A surface that mixes exposed hydrophobic groups with charges poses a double problem: a binder must cover the nonpolar parts closely without stripping water from a charge it cannot partner. The site considered here, on a blue light sensor protein from Comamonadaceae, is such a surface, formed from a helix, strands and adjoining loops. The binder is a nanobody, numbered sequentially along its chain. All structures and binding effects are computed rather than measured, and they may be mistaken.

Target sequence: MNNEVLSQFAYHSTLAGGHGATCVGAIIKAARAFNATHGITGVLLFDGERFCQYIEGAPGALDTLVRRIRRDARHKDVVTLLHEPLYGGRRYPSWSMAFSDVDEDAIIGQMMASTPHAALALLKDRHLTLDIG

Starting nanobody: DVQLQESGGGSVQAGGSLTLSCTASGLIYRGYAMGWYRQAPGKERELIATIFRGGGATYKDSVQGRFIITRDNTGDNTKSTVTLQMNRLKPEDTAVYYCNTYRISSGEHTWGQGTRVTVSS

Modelled complex:
């Protein structure tokens, strides 16, 4: 019996120099449209300096999105935390944006200092307590 | 709702300095950026500087190195104040300057009433 499994991808990166708030807003607008259309769920976190994102979905759509993420010049220093099959169903019901503060919550800094699985657990545990826009 | 109060405009000779201030009330989360736009007579409103809650700032090329934006947030997160220090002012900096908040997730802007800056030769 052939059943498709989902794929999942997580990374952190830094907003590239010369890009400000309206650039981040444009990234979010494009992401909402693409992810809703292609069944991508997860969360994008921005702390004023860095991004961290977990996404999950059908392997074809996810791989296309991963390639777009890696080549997007609006961020730099992209570090993959996880890129592998996802068994057992989705971890997020939709795709959303969350905000933190580089100094106050330090969530992305904590994730960068953790193993990939610990980082994803921290993100899952904390995303409901962050500002969701 | 976000409420903006601006101050600090006026007239100055070329080469002088002015400081604009703007306090936003009602901001309680990190998803808002603040900044300054300006509009000269007969021109479109243009972005001058933006700053994230954590302090990352971005400037229009023509003011880079002359203008400095800073942001101070109250500990209870009910107010944020941005300051625009404008140095080495030129006659082409003459405009109405608008404080702005930008909700990053939605693209929604909130505008101040505008503060007139006049730079004479």
């Amino acid at each position: 019996m052939n059943n498709e499994v989902l794929s999942q991808f997580a990374y952190h990166s830094t907003l590239a120099g010369g890009h400000g708030a309206t650039c981040v807003g444009a990234i979010i607008k494009a992401a909402r449209a693409f992810n809703a259309t292609h069944g991508i769920t997860g969360v994008l976190l921005f702390d004023g300096e860095r991004f961290c994102q977990y996404i999950e979905g059908a392997p074809g759509a996810l791989d296309t999105l991963v390639r777009r993420i890696r080549r997007d010049a609006r961020h730099k220093d992209v570090v993959t935390l996880l890129h592998e099959p996802l068994y057992g169903g989705r971890r997020y019901p939709s795709w959303s944006m969350a905000f933190s503060d580089v100094d106050e919550d330090a969530i992305i800094g904590q994730m960068m200092a953790s193993t990939p699985h610990a980082a994803l657990a921290l993100l899952k545990d904390r995303h409901l307590t962050l500002d969701i826009g | 709702d976000v409420q903006l109060q601006e101050s600090g405009g006026g007239s100055v000779q070329a080469g002088g300095s002015l400081t604009l201030s703007c306090t936003a009330s009602g901001l309680i989360y990190r998803g808002y950026a603040m900044g300054w736009y300006r509009q000269a007579p007969g021109k479109e409103r243009e972005l001058i500087a933006t700053i994230f809650r954590g302090g990352g700032a971005t400037y229009k090329d023509s003011v880079q190195g002359r203008f400095i934006i800073t942001r101070d947030n109250t500990g209870d997160n009910t107010k944020s104040t941005v300051t625009l220090q404008m140095n080495r002012l030129k006659p082409e900096d003459t405009a109405v300057y608008y404080c702005n908040t930008y909700r990053i997730s939605s693209g929604e802007h909130t505008w101040g009433q505008g503060t007139r800056v006049t730079v004479s030769s």

Every mutation is in the binder and is made on the running best, initially this starting design.

## Trial 1: position 53

Arg53Tyr replaces a CDR2 arginine that forms a salt bridge with the target's Asp101. Once it is introduced, the nanobody is predicted to bind more tightly, and the variant becomes the running best. Tyr53 makes no lasting contact, but binder Arg103 and Ser105 now engage the target's Asp131. The benefit may therefore be indirect; exposed salt bridges often contribute little because water competes for both charges.

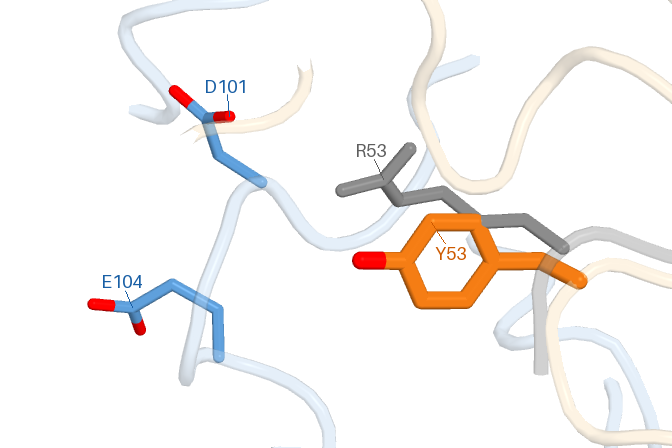
Arg53Tyr near target Asp101 and Glu104, with the old side chain gray, the new one orange and target residues blue. Dashes in these pictures mark polar contacts in a single prediction; the description keeps to bonds found in a majority of the models.

## Trial 2: positions 31, 102 and 106

Gly31Ser/Tyr102Ile/Ser106Leu alters CDR1 and CDR3. Gly31 grazes the target's Phe99 and Asp131, Tyr102 lies against its helix at Ala21, Thr22 and Gly25, and Ser106 brushes its Gly133. The predicted result is a large loss. Ser31 and Leu106 rest on Phe99 and Gly133 respectively, but Ile102 misses Gly25 and the binder shifts position. A branched side chain may cover the helix less well than a ring, although any of the three mutations could be responsible.

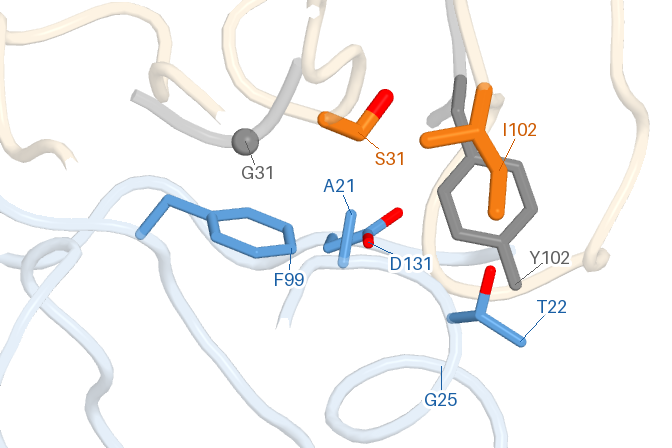
Tyr102Ile and Gly31Ser with target Ala21, Thr22, Gly25, Phe99 and Asp131.

## Trial 3: positions 29 and 102

Tyr29Lys/Tyr102Phe changes one tyrosine that hydrogen-bonds to the target's Asp131 and another that covers its helix. The computed verdict is no appreciable change, so neither mutation is kept. Lys29 lies against Asp131, and Phe102 retains the contacts with Ala21, Thr22 and Gly25, suggesting that the hydroxyl at 102 is dispensable.

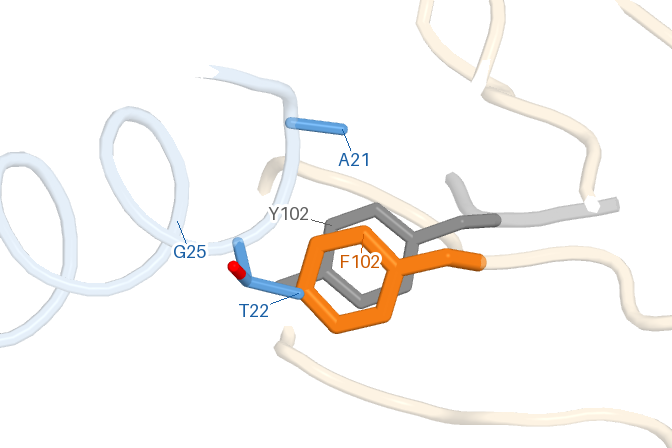
Tyr102Phe beside target Ala21, Thr22 and Gly25.

## Trial 4: positions 30, 50 and 102

In Arg30Leu/Thr50Gly/Tyr102Phe, the outgoing Arg30 touches the target's Ser100, Thr50 skims Gly20 and Ala21, and Tyr102 covers the helix. With these mutations, the nanobody is modelled as a tighter binder, and all three are carried forward. Leu30 spreads across target Phe99, Ser100 and Asp101, Gly50 has no stable contact, and Phe102 sits as tyrosine did. Nonpolar packing by leucine is a plausible explanation, but its share is not isolated.

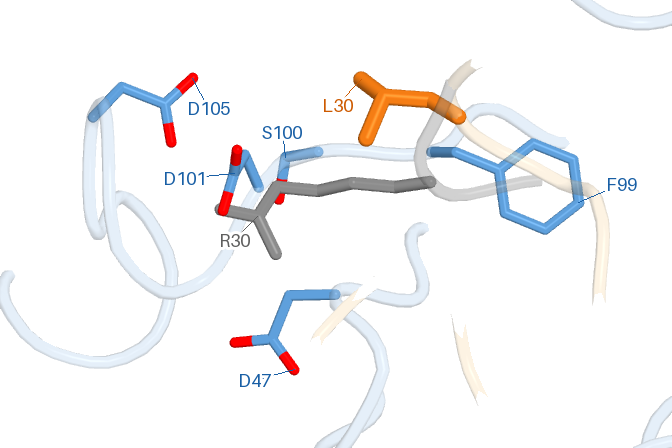
Arg30Leu with target Phe99, Ser100, Asp101 and nearby aspartates.

## Trial 5: positions 29 and 107

Tyr29Lys/Gly107Glu replaces two residues that have no persistent target contact in the running best. The prediction is a gain, and this variant becomes the running best. Binder Lys29 meets target Asp131. Glu107 lies along the target helix at Gly25, hydrogen-bonds to the backbone of Ala26 and forms a salt bridge with the target's own Lys29. These contacts make glutamate the likelier contributor, though the two mutations act together here.

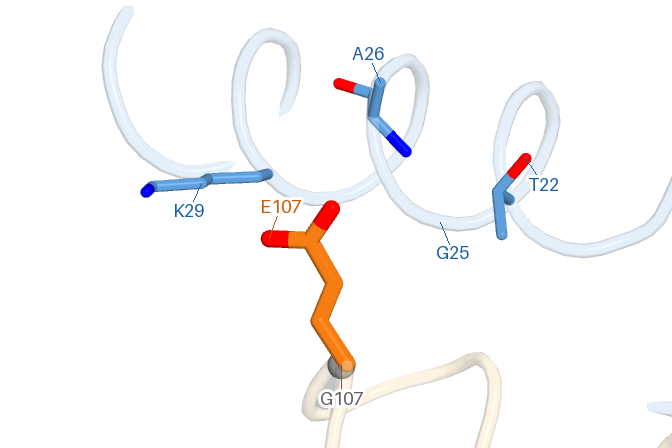
Gly107Glu beside target Thr22, Gly25, Ala26 and Lys29.

## Trial 6: positions 52, 58 and 104

Phe52Gln/Thr58Asn/Ile104Val reaches the middle of the interface. Phe52 nestles among the target's Leu15, Gly20, Ala21, Val24, Phe46 and Gly48; Thr58 touches Gly20; and Ile104 bridges Ala21, Val24 and Phe99. The variant is predicted to be severely detrimental. No reliable binding geometry emerges, so new contacts cannot be described. A polar amide and a shorter aliphatic group would both be expected to cover this hydrophobic patch poorly.

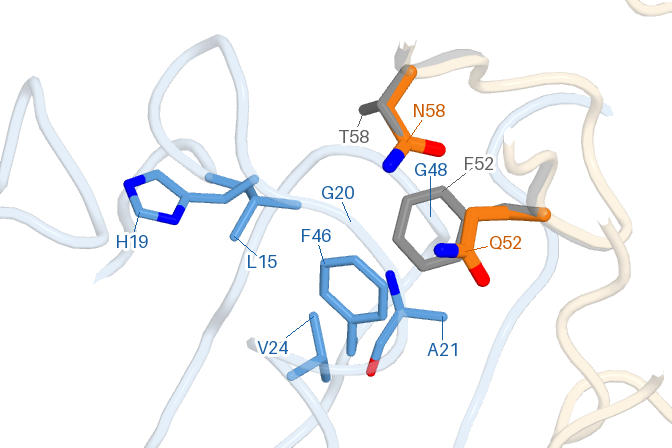
Phe52Gln and Thr58Asn laid onto the earlier design's pose, near target Leu15, Gly20, Ala21, Val24 and Phe46.

## Trial 7: position 52

Phe52Trp enlarges the ring that sits between the target's helix and its Leu15 and Phe46. With this single mutation, predicted binding becomes far weaker. Trp52 touches target Phe46, Asp47, Gly48 and Phe99, abandoning Leu15, Gly20, Ala21 and Val24, while binder Lys29 and Ser105 also lose contacts. The indole is probably too large for the space, which would make shape as important as hydrophobicity.

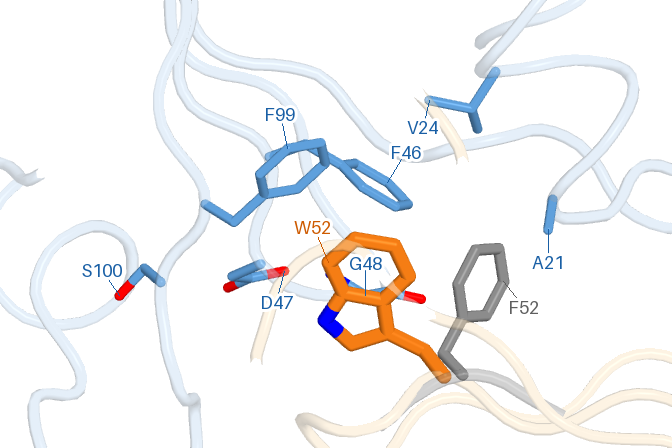
Phe52Trp with target Ala21, Val24, Phe46, Asp47, Gly48 and Phe99.

## Trial 8: positions 30 and 102

Leu30Arg/Phe102Glu introduces two charges. Leu30 covers target residues Phe99 to Asp101 and makes a backbone hydrogen bond to Asp131, while Phe102 rests on Ala21 and Thr22. The computed effect is a large loss. Arg30 keeps Phe99 and pairs with Asp101, but Glu102 touches only Ala21, and binder Ile104 comes away from that alanine. The new salt bridge apparently cannot offset the lost packing.

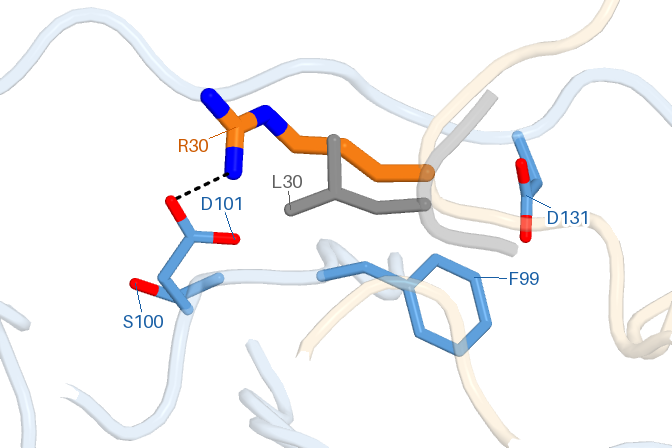
Leu30Arg with target Phe99, Ser100, Asp101 and Asp131.

## Trial 9: positions 30, 104 and 105

Leu30Ile/Ile104Val/Ser105Gly changes three residues that all touch the target's Phe99. Ser105 also hydrogen-bonds to the backbone of target Gly133. The predicted verdict is strongly detrimental, and the complex cannot be modelled with confidence. Each substitution looks modest, but reshaping one side chain and trimming two around the same ring may remove too much support.

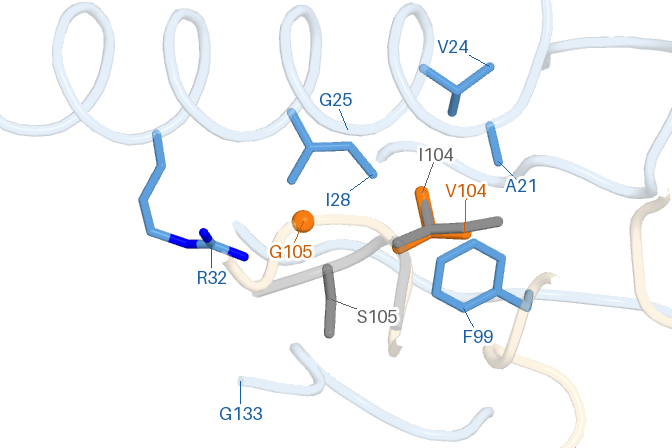
Ile104Val and Ser105Gly near target Ala21, Val24, Phe99 and Gly133.

## Trial 10: position 107

Glu107Asp shortens by one methylene the side chain that engages the target's Gly25, Ala26 and Lys29. Once it is introduced, the nanobody is expected to bind more weakly. Asp107 only grazes that lysine, and the salt bridge and hydrogen bond disappear. Since the charge is unchanged, reach is the likely requirement.

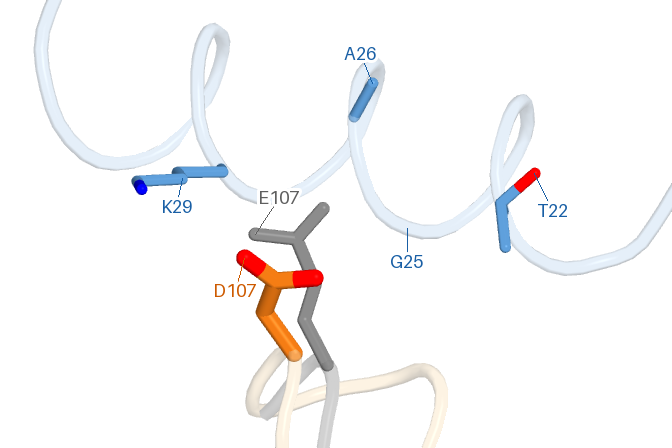
Glu107Asp beside target Gly25, Ala26 and Lys29.

## Trial 11: positions 29, 104 and 105

In Lys29Asn/Ile104Tyr/Ser105Leu, the outgoing lysine touches target Asp131, the isoleucine spans Ala21, Val24 and Phe99, and the serine meets Phe99 and Gly133. The prediction is a large loss. Asn29 loses contact, Tyr104 keeps isoleucine's partners, and Leu105 adds target Ile28 and Met97 but gives up the hydrogen bond to Gly133. Crowding is possible, though the contacts alone do not explain so large a fall.

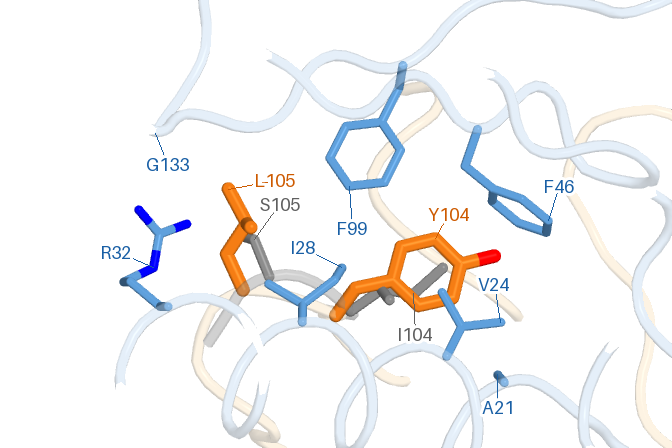
Ile104Tyr and Ser105Leu with target Ala21, Val24, Ile28, Phe99 and Gly133.

## Trial 12: positions 30, 102 and 107

Leu30Asn/Phe102Tyr/Glu107Gln alters the leucine over target Phe99 to Asp101, the ring on Ala21 and Thr22, and the glutamate paired with target Lys29. The combination is computed to be inconsequential and is not adopted. Asn30 hydrogen-bonds to the backbone of target Ser100, and Tyr102 additionally reaches Gly25. Gln107 still lies against Gly25 and Lys29, with a hydrogen bond to the Gly25 backbone. Length may thus matter more than charge at 107, unless the other mutations mask a cost.

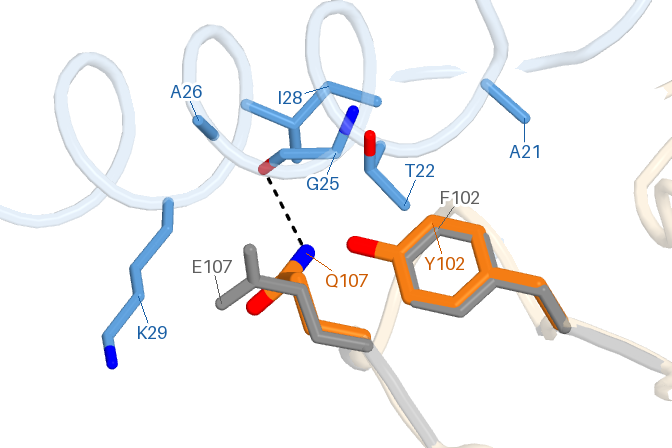
Glu107Gln and Phe102Tyr along target Ala21, Thr22, Gly25, Ala26 and Lys29.

## Trial 13: positions 31, 52 and 104

Gly31Phe/Phe52Leu/Ile104Tyr replaces the glycine beside target Phe99 and Asp131, together with the two residues that share Ala21 and Val24. The nanobody becomes a much weaker binder in the prediction. Its orientation changes: Phe31 contacts target Phe99 and Thr129 to Asp131, Tyr104 trades Phe99 for Phe46, and Leu52 retains only Ala21. Leucine may underfill the phenylalanine's space, while added bulk elsewhere may displace the binder.

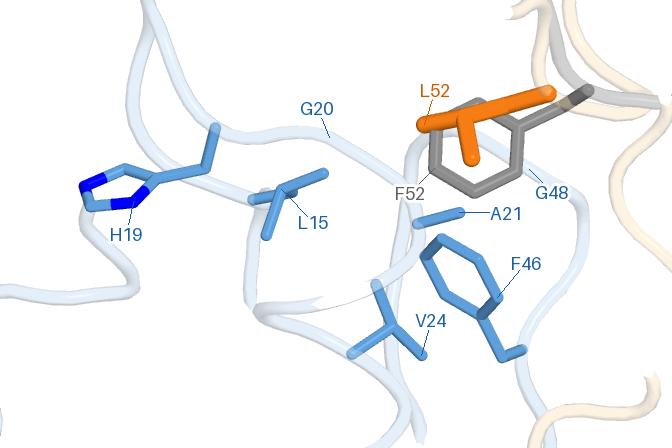
Phe52Leu among target Leu15, Gly20, Ala21, Val24, Phe46 and Gly48.

## Trial 14: positions 30, 104 and 107

Leu30Arg/Ile104Leu/Glu107Val changes two residues that touch target Phe99 and the glutamate that binds target Lys29. The modelled effect is a large loss. Arg30 forms salt bridges with the target's Glu104 and Asp105, and binder Leu104 keeps isoleucine's partners, but Val107 touches only Gly25. Losing the polar contacts at 107 probably contributes, and arginine's new pairings again fail to compensate for the accompanying changes.

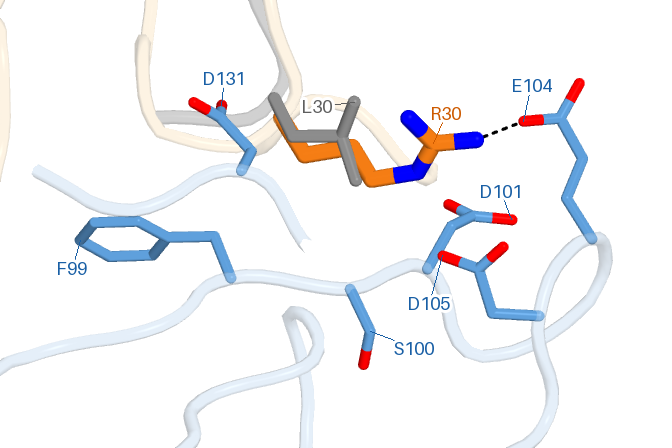
Leu30Arg with target Phe99, Ser100, Glu104, Asp105 and Asp131.

## Trial 15: positions 54 and 105

Gly54Arg/Ser105Asp replaces a CDR2 glycine with no steady contact and the serine that meets target Phe99 and Gly133. The predicted verdict is neutral, and the running best stands. Arg54 forms salt bridges with target Asp101 and Asp103 and lies against Val102, while binder Asp105 keeps Phe99 but loses Gly133. A gain and a loss may cancel, or both may be small.

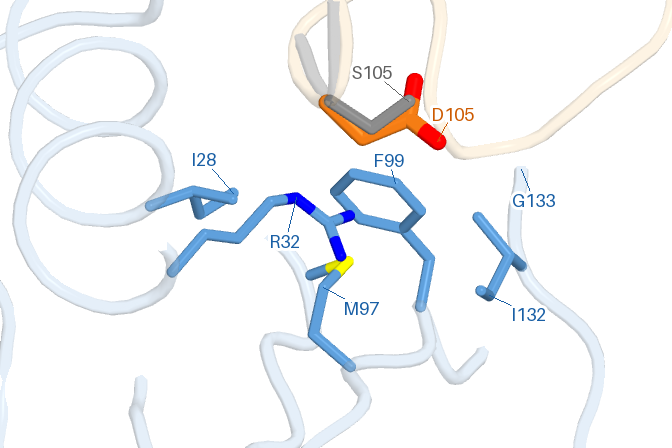
Ser105Asp near target Ile28, Arg32, Met97, Phe99 and Gly133.

## Trial 16: positions 33, 102 and 107

Ala33Tyr/Phe102Ser/Glu107Asn changes three residues facing the target helix: Ala33 brushes Ala21, Phe102 covers Ala21 and Thr22, and Glu107 extends to Lys29. With these mutations, predicted binding is far weaker, and no trustworthy placement is found. Serine removes the ring, asparagine is as short as aspartate, and tyrosine may crowd Ala21; their effects cannot be separated.

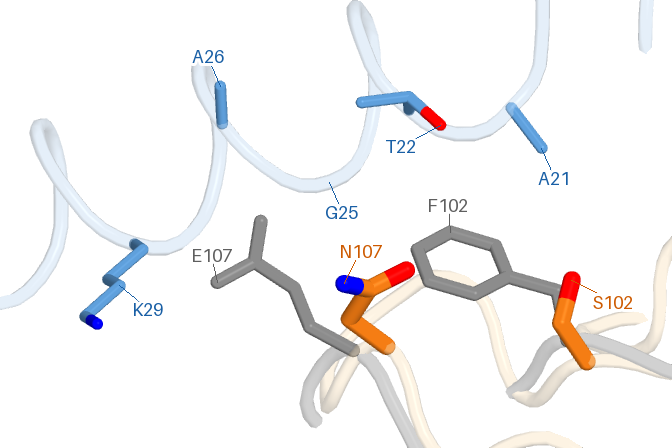
Glu107Asn and Phe102Ser beside target Ala21, Thr22, Gly25, Ala26 and Lys29.

## Trial 17: positions 31 and 102

Gly31Lys/Phe102Ile replaces the glycine bordering target Phe99 and Asp131 and the ring on Ala21 and Thr22. The prediction is a large loss. Lys31 touches Phe99 without pairing with Asp131, Ile102 keeps only Ala21, and binder Ile104 loses that alanine. As in trial 2, a side chain at 31 accompanies loss of the ring at 102, so either or both may be at fault.

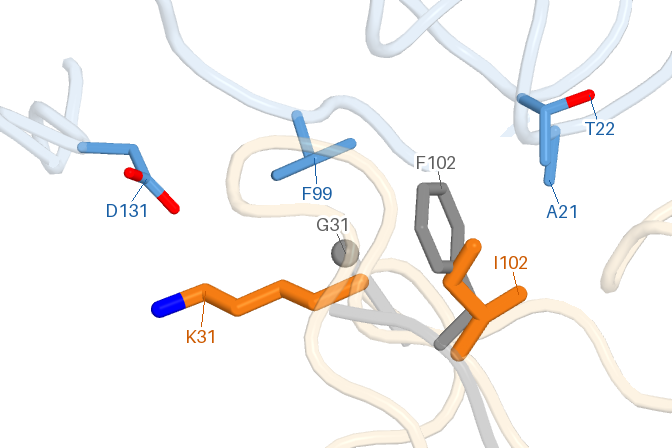
Phe102Ile and Gly31Lys with target Ala21, Thr22, Phe99 and Asp131.

## What the target asks of a binder

The overall best is the design from trial 5, Tyr29Lys/Arg30Leu/Thr50Gly/Arg53Tyr/Tyr102Phe/Gly107Glu. It is predicted to bind far better than the starting nanobody, with a confidently modelled interface.

Final sequence: DVQLQESGGGSVQAGGSLTLSCTASGLIKLGYAMGWYRQAPGKERELIAGIFYGGGATYKDSVQGRFIITRDNTGDNTKSTVTLQMNRLKPEDTAVYYCNTFRISSEEHTWGQGTRVTVSS

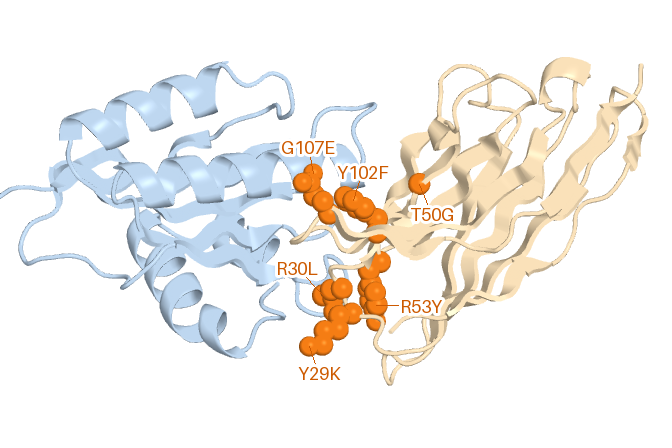
The whole final complex, with the target pale blue, the binder pale orange and side chains that differ from the start as orange spheres.

The predictions favor a closely fitted hydrophobic center. Binder position 52 suits phenylalanine, set among target Leu15, Ala21, Val24 and Phe46. Position 102 suits phenylalanine or tyrosine against the helix, and isoleucine at 104 links that helix to target Phe99. The evidence at 102 and 104 comes only from combined mutations.

At the rim, the predictions favor a long polar side chain at binder position 107, glutamate or possibly glutamine, that reaches target Lys29 and the helix backbone. Leu30 and Ser105 flank target Phe99 and hydrogen-bond to Asp131 and Gly133 respectively, although asparagine at 30 and aspartate at 105 are each tolerated in combination.

The clearest things to avoid are tryptophan at 52 and aspartate at 107. Every variant that replaces Gly31 or Ile104, or removes the ring at 102, is also predicted to bind much more weakly. Arginines paired with the target's acidic residues from Asp101 to Asp105 show no clear predicted benefit, and are a poor exchange for packing at the center.